The surface this nanobody covers, on a START-like domain-containing protein from Bacteroidota, spans a helical face and the strands and loops beside it. Aromatic and aliphatic side chains offer nonpolar packing, while acidic residues offer partners for cations and hydrogen-bond donors.

Target sequence: MRRKIELEYIFSSSVKVLFSRLSTPAGLSEWFADDVFQKGNQFIFIWNGSEQPATLVELKSNAVVRFRWDDAEEEDEYFEFNIHVEPLTGDVALIITDFADEDEVNDTIELWNKQMDILHRNLGA

Starting nanobody: QLQLVESGGGLVQAGGSMRLSCAASRNYFFPSTGWHRQAPGKQRELVAKIFLESIYYADSVKGRFTISRDNTKNTVYLQMNSLKVEDTAVYYCAAVVLMTHKKYWGQGTQVTVSS

Numbering is sequential along each chain and follows no antibody scheme. All structures and outcomes here are computed, reflecting the predicted quality of the interface without support from experiment.

At the start, the binder's CDR3 lays Leu98 against target Trp47 and Leu111, and Met99 against target Phe32, Trp47 and Trp112, while its residues Thr100 to Lys103 make hydrogen bonds and salt bridges. From CDR2, Phe51 and Leu52 rest on the helical face and Lys49 pairs with target Asp107. Each round is judged against the incumbent, the best design so far.

## Round 1: T100P+K103Y

T100P+K103Y is far inferior by the score, and no reliable pose emerges. In the incumbent, the backbone of binder Thr100 hydrogen-bonds to target Arg2, and binder Lys103 pairs with target Asp103 and Glu104. Proline restricts the backbone and tyrosine removes a positive charge, so either or both could unsettle CDR3.

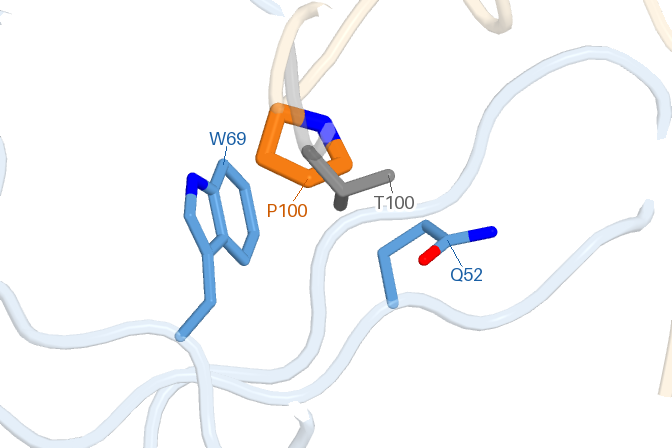
T100P near target Gln52 and Trp69, with the old side chain gray, the new one orange and target residues blue. Throughout, dashed lines are the polar contacts of just the one model drawn; the text counts only contacts that most of the models share.

## Round 2: H101Y+K103H

H101Y+K103H also proves far inferior, leaving the binder without a credible placement. Binder His101 ordinarily hydrogen-bonds to target Asp98 and Thr108. Tyrosine may be too bulky there, and a mostly neutral histidine is unlikely to keep the salt bridges of binder Lys103, but the two effects cannot be separated.

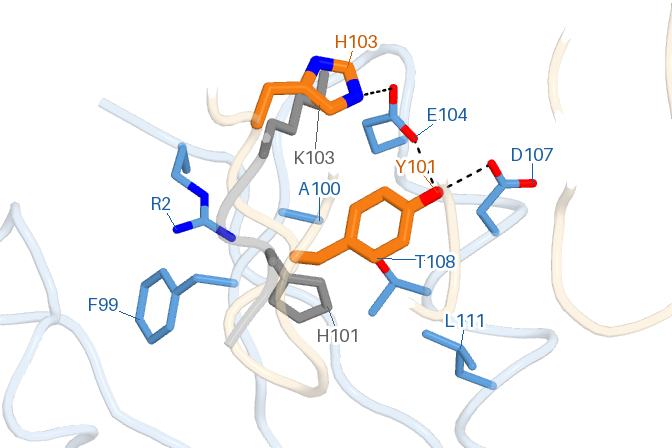
H101Y+K103H among target residues including Arg2, Glu104, Asp107 and Thr108.

## Round 3: N27T

N27T leaves the score about level, and the starting design remains the incumbent. Asparagine and threonine alike only graze target Asn48 from this CDR1 position, which suggests that little depends on the exchange. Binder His101 gains packing against target Asp98 without evident benefit.

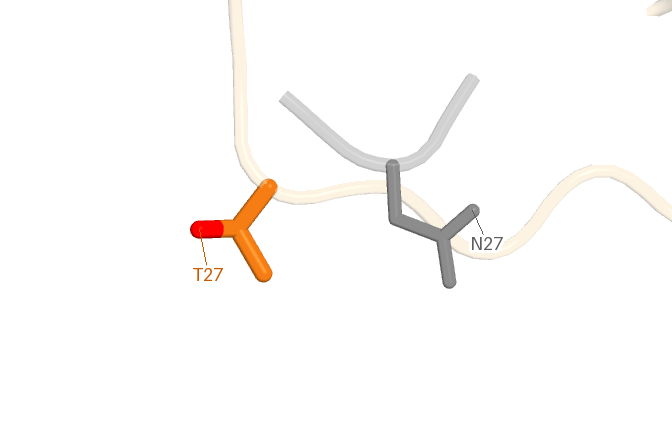
N27T, with the old binder overlaid on the new pose and no target residue near enough to draw.

## Round 4: F30T+V97Q

F30T+V97Q is superior by the score and becomes the incumbent. In CDR3, Val97 scarcely reaches target Gln52, whereas the longer, polar glutamine hydrogen-bonds to it. Position 30 in CDR1 has no lasting target contact with either side chain. Elsewhere, binder Met99 gains packing against target Gln115, and binder His101 loses its hydrogen bond to target Thr108. The new amide pairing is a plausible explanation, although neither substitution is tested alone.

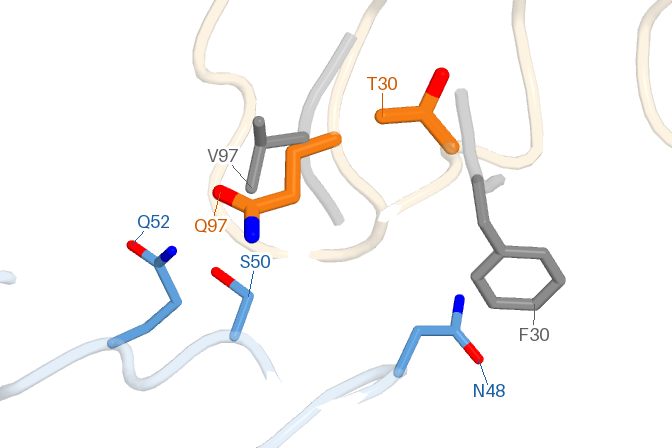
F30T+V97Q with target Asn48, Ser50 and Gln52.

## Round 5: H101Q+Y104D

With H101Q+Y104D, the design is inferior to the incumbent. Binder Gln101 hydrogen-bonds to target Thr108 and, through its backbone, Arg2, but lacks the histidine's bond to target Asp98. Binder position 104 stays out of steady contact. The cost could come from the missing bond or from adding negative charge to a loop that faces acidic residues.

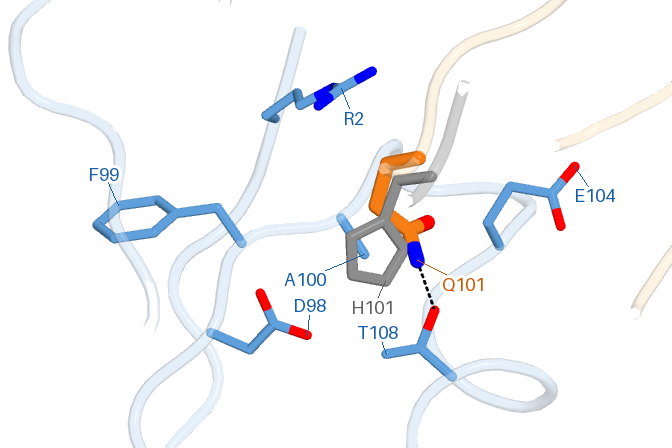
H101Q with nearby target residues including Arg2, Asp98 and Thr108.

## Round 6: N27Y+T100Q

N27Y+T100Q roughly ties with the incumbent and is not kept. Binder Tyr27 hydrogen-bonds to the backbone of target Asn48. Binder Gln100 still leans on target Trp69, gives up Gln52, and bonds to Asp71 and, by its backbone, Arg2. The pose shifts, adding some contacts but breaking others, including the salt bridge from binder Lys102 to target Asp71. Gains and losses appear to cancel.

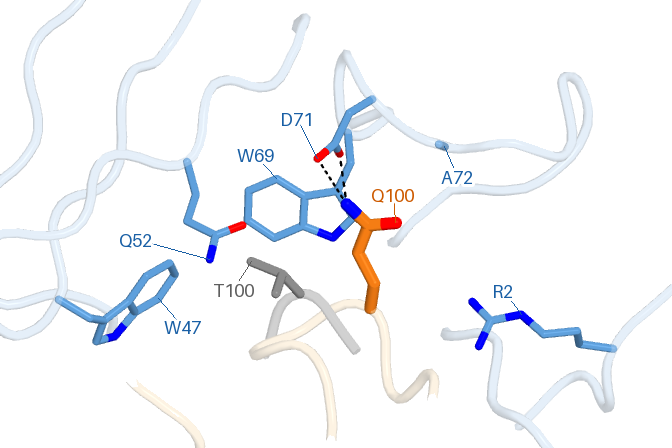
T100Q beside target residues including Arg2, Gln52, Trp69 and Asp71.

## Round 7: E53Q+H101L

By the score, E53Q+H101L is far inferior, and its pose is unresolved. Glu53 in CDR2 has no persistent target contact in the incumbent, while binder His101 bonds to target Asp98. A leucine side chain cannot make that bond and may sit poorly in such polar surroundings, though a contribution from E53Q remains possible.

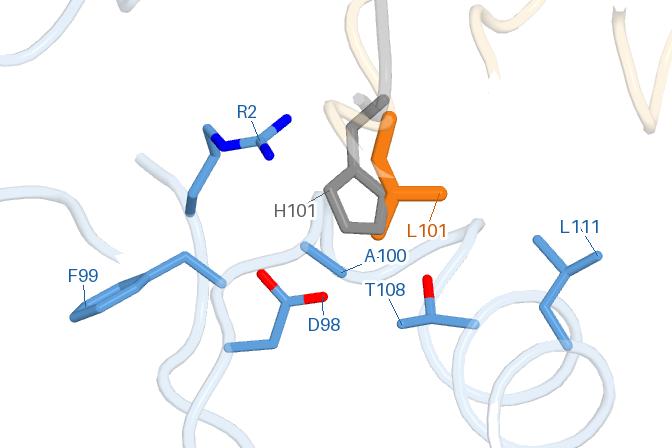
H101L with target Arg2, Asp98, Thr108 and their neighbors.

## Round 8: K102N

K102N makes no appreciable difference to the score, so the incumbent stands. The salt bridge from this CDR3 position to target Asp71 becomes a hydrogen bond, and binder Phe51 loses its packing against target Leu111. A neutral polar partner seems sufficient for this loop aspartate.

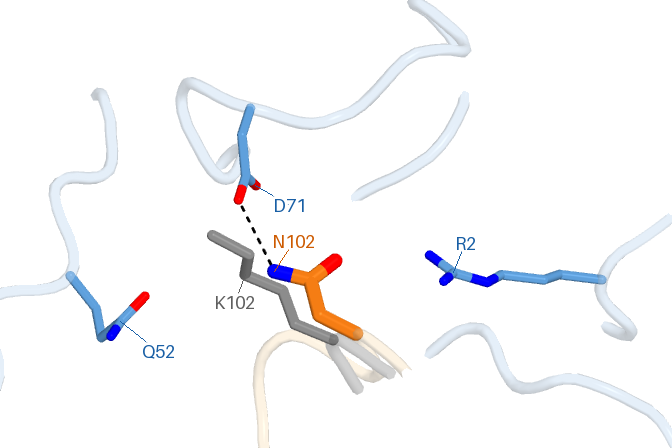
K102N alongside target Arg2, Gln52 and Asp71.

## Round 9: H101K+K103H

H101K+K103H comes out about even and is not carried forward. Binder Lys101 forms a salt bridge with target Asp98, lies against Arg2 and bonds to the backbone of Phe99. Binder His103 offers a hydrogen bond to target Glu104 in place of salt bridges to Asp101, Asp103 and Glu104. Charge pairing gained at one position may offset that lost at the other. The contrast with round 2 suggests that lysine suits binder position 101 better than tyrosine, although the incumbents differ.

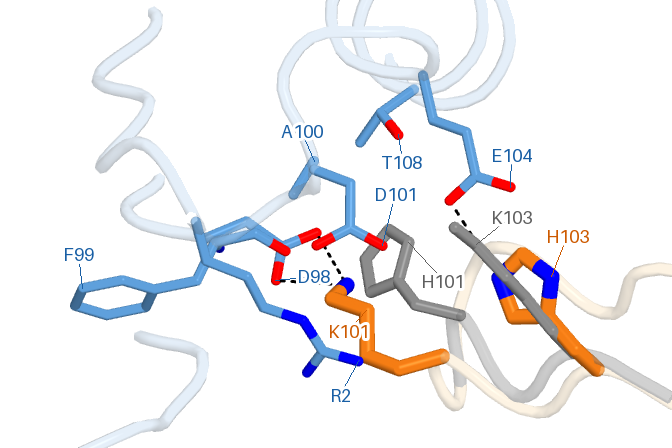
H101K+K103H among target residues including Asp98, Phe99, Asp101 and Glu104.

## Round 10: E53D+K103T

The E53D+K103T variant is inferior by the score. Binder position 53 still makes no steady contact, but the short, neutral Thr103 only brushes target Glu104, where lysine engaged a cluster of carboxylates. Binder Phe51 also loses its hold on target Leu111. The missing salt bridges are a likely cause, though this pair cannot establish it.

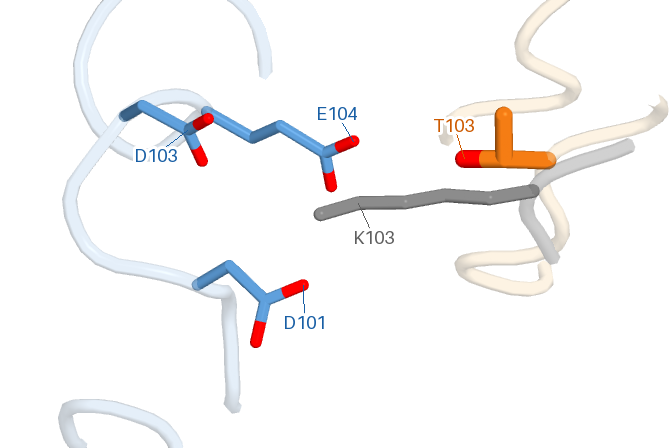
K103T, from the paired substitution, with target Asp101, Asp103 and Glu104.

## Round 11: K103T

K103T alone is likewise inferior, so the decline does not require E53D. The salt bridges disappear again, along with packing of binder Phe51 against target Leu111 and of binder Met99 against target Gln115. Threonine appears too short to engage the acidic cluster.

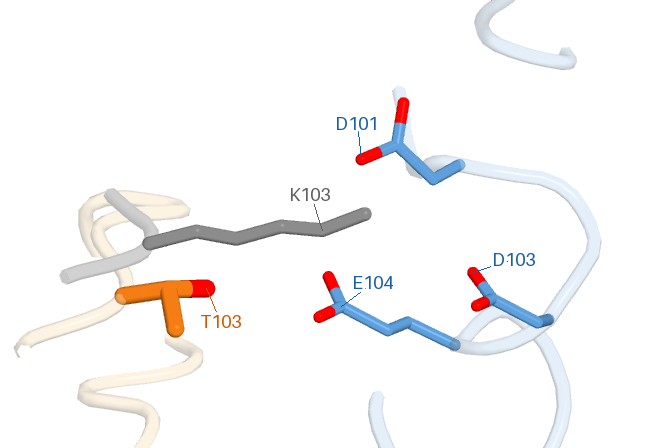
The single substitution K103T with target Asp101, Asp103 and Glu104.

## Round 12: K103Y

K103Y scores on a par with the incumbent, which stays. Tyrosine also forfeits the salt bridges, but it hydrogen-bonds to and rests against target Asp101. Binder Thr30 and Leu98 gain packing against target Leu111 and Glu104, respectively. Positive charge thus seems dispensable if the side chain can still reach and bond to the cluster. This tolerance casts suspicion on the proline in round 1.

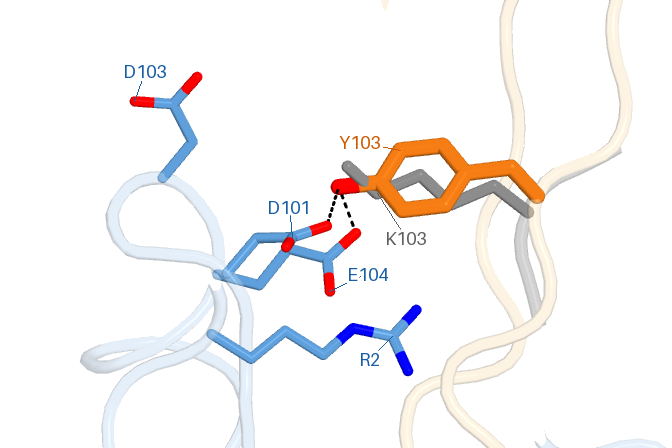
K103Y near target Arg2, Asp101, Asp103 and Glu104.

## Round 13: L52E+H101T

L52E+H101T yields an inferior score. In CDR2, Glu52 forms a salt bridge with target Lys114 but loses the leucine's packing against Glu110. Binder Thr101 bonds to target Arg2 and the backbone of Phe99, but not to Asp98. The added polar contacts may not repay the loss of that bond or the cost of stripping water from a carboxylate; the share of each substitution is unknown.

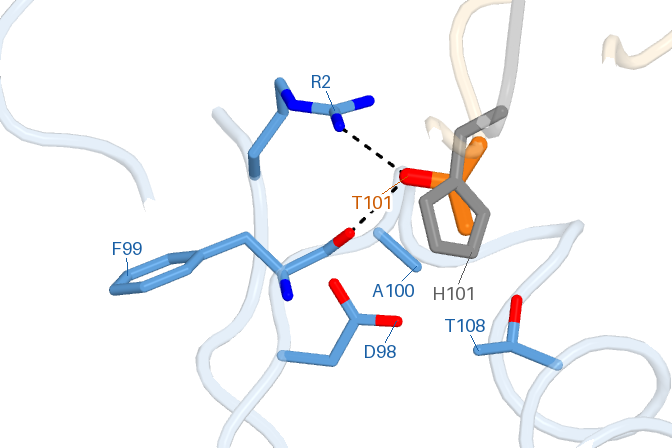
H101T with target residues including Arg2, Asp98, Phe99 and Thr108.

## Round 14: Y28I+L98Y

Y28I+L98Y is superior by the score, and both substitutions are carried forward. In the outgoing incumbent, binder Leu98 only skims target Trp47 and Leu111. Tyrosine packs against both and against target Gln115, hydrogen-bonds to that glutamine, and bonds through its backbone to target Gln52. A large ring with a polar tip plausibly suits this mixed surface.

In CDR1, Ile28 largely withdraws from target Ser50, while binder Asn27 gains hydrogen bonds to target Asn48 and Ser50, and binder Phe29 settles against Asn48. Either loop could contribute to the improvement.

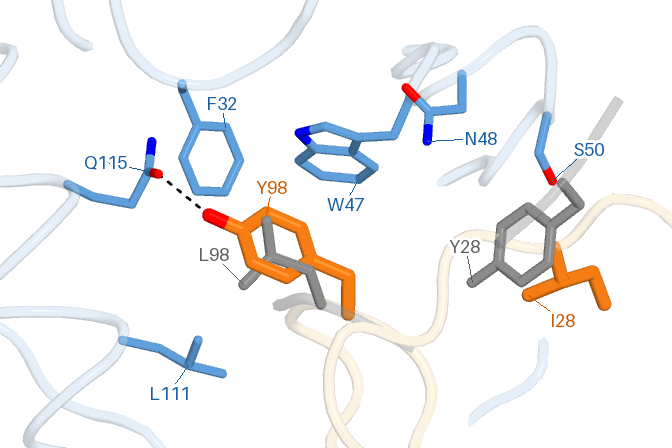
Y28I+L98Y with target residues including Trp47, Ser50, Leu111 and Gln115.

## Round 15: Y98M+K103Y

Y98M+K103Y is far inferior to the new incumbent. The pose shifts, and binder Met98 lies against target Glu104, Asp107 and Thr108, away from the tyrosine's partners. Binder Tyr103 trades salt bridges for a hydrogen bond to target Glu104, and the recently gained CDR1 contacts vanish. Since K103Y alone is tolerated in round 12, losing the ring at binder position 98 is the likelier cause, though that test uses a different incumbent.

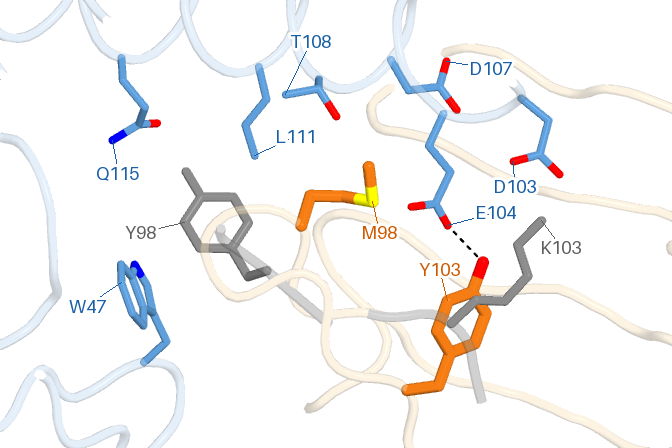
Y98M+K103Y among target residues including Trp47, Glu104, Asp107 and Thr108.

## Round 16: P31S

P31S gives a superior score and takes over as incumbent. Proline at this CDR1 position makes only glancing contact with target Leu111, whereas serine packs against it. Binder Asn27 loses its backbone bond to target Ser50. Serine adds no hydrophobic bulk, so the benefit may come from freeing the backbone to settle against the helix.

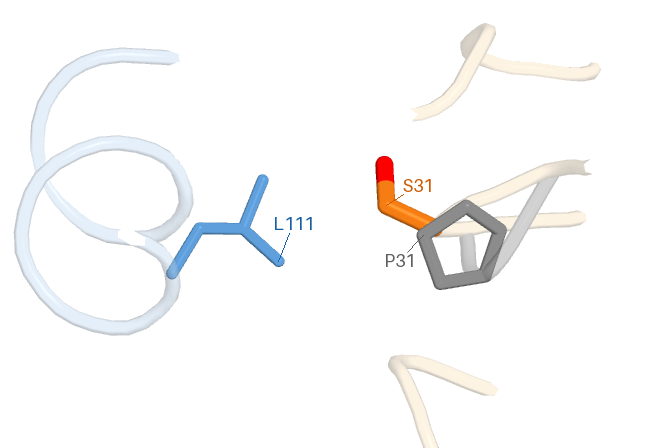
P31S beside target Leu111.

## What the target asks of a binder

The best design of the series carries Y28I+F30T+P31S+V97Q+L98Y. It is far superior to the start by the score, and its interface is predicted with confidence.

Final nanobody: QLQLVESGGGLVQAGGSMRLSCAASRNIFTSSTGWHRQAPGKQRELVAKIFLESIYYADSVKGRFTISRDNTKNTVYLQMNSLKVEDTAVYYCAAVQYMTHKKYWGQGTQVTVSS

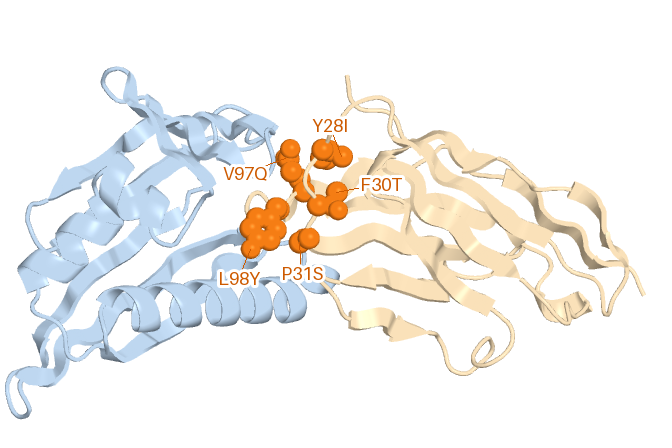
The whole final complex, with the target pale blue, the binder pale orange and side chains that differ from the start as orange spheres.

The predictions favor a nonpolar center supplied by CDR3. Binder Tyr98 covers target Trp47 and Leu111 while bonding to Gln115, and binder Met99 contacts target Phe32, Trp47, Leu111 and Trp112. Binder Phe29, Phe51 and Leu52 extend the packing, and Lys49 pairs with target Asp107. Binder positions 29, 49, 51 and 99 are never varied, so their importance rests on contacts alone.

Around this center, the favored binder has serine over proline at 31, a glutamine at 97 that reaches target Gln52, and threonine or glutamine at 100. Its position 101 does best with histidine or lysine, both of which engage target Asp98. Its position 103 calls for a side chain that can bond to the acidic cluster: lysine serves, with tyrosine or histidine tolerated in some settings. Position 102 in the binder can do without its charge.

The predictions disfavor threonine at binder position 103 and, on the weaker evidence of paired substitutions, glutamate at 52, methionine at 98, proline at 100 and any side chain at 101 that abandons target Asp98.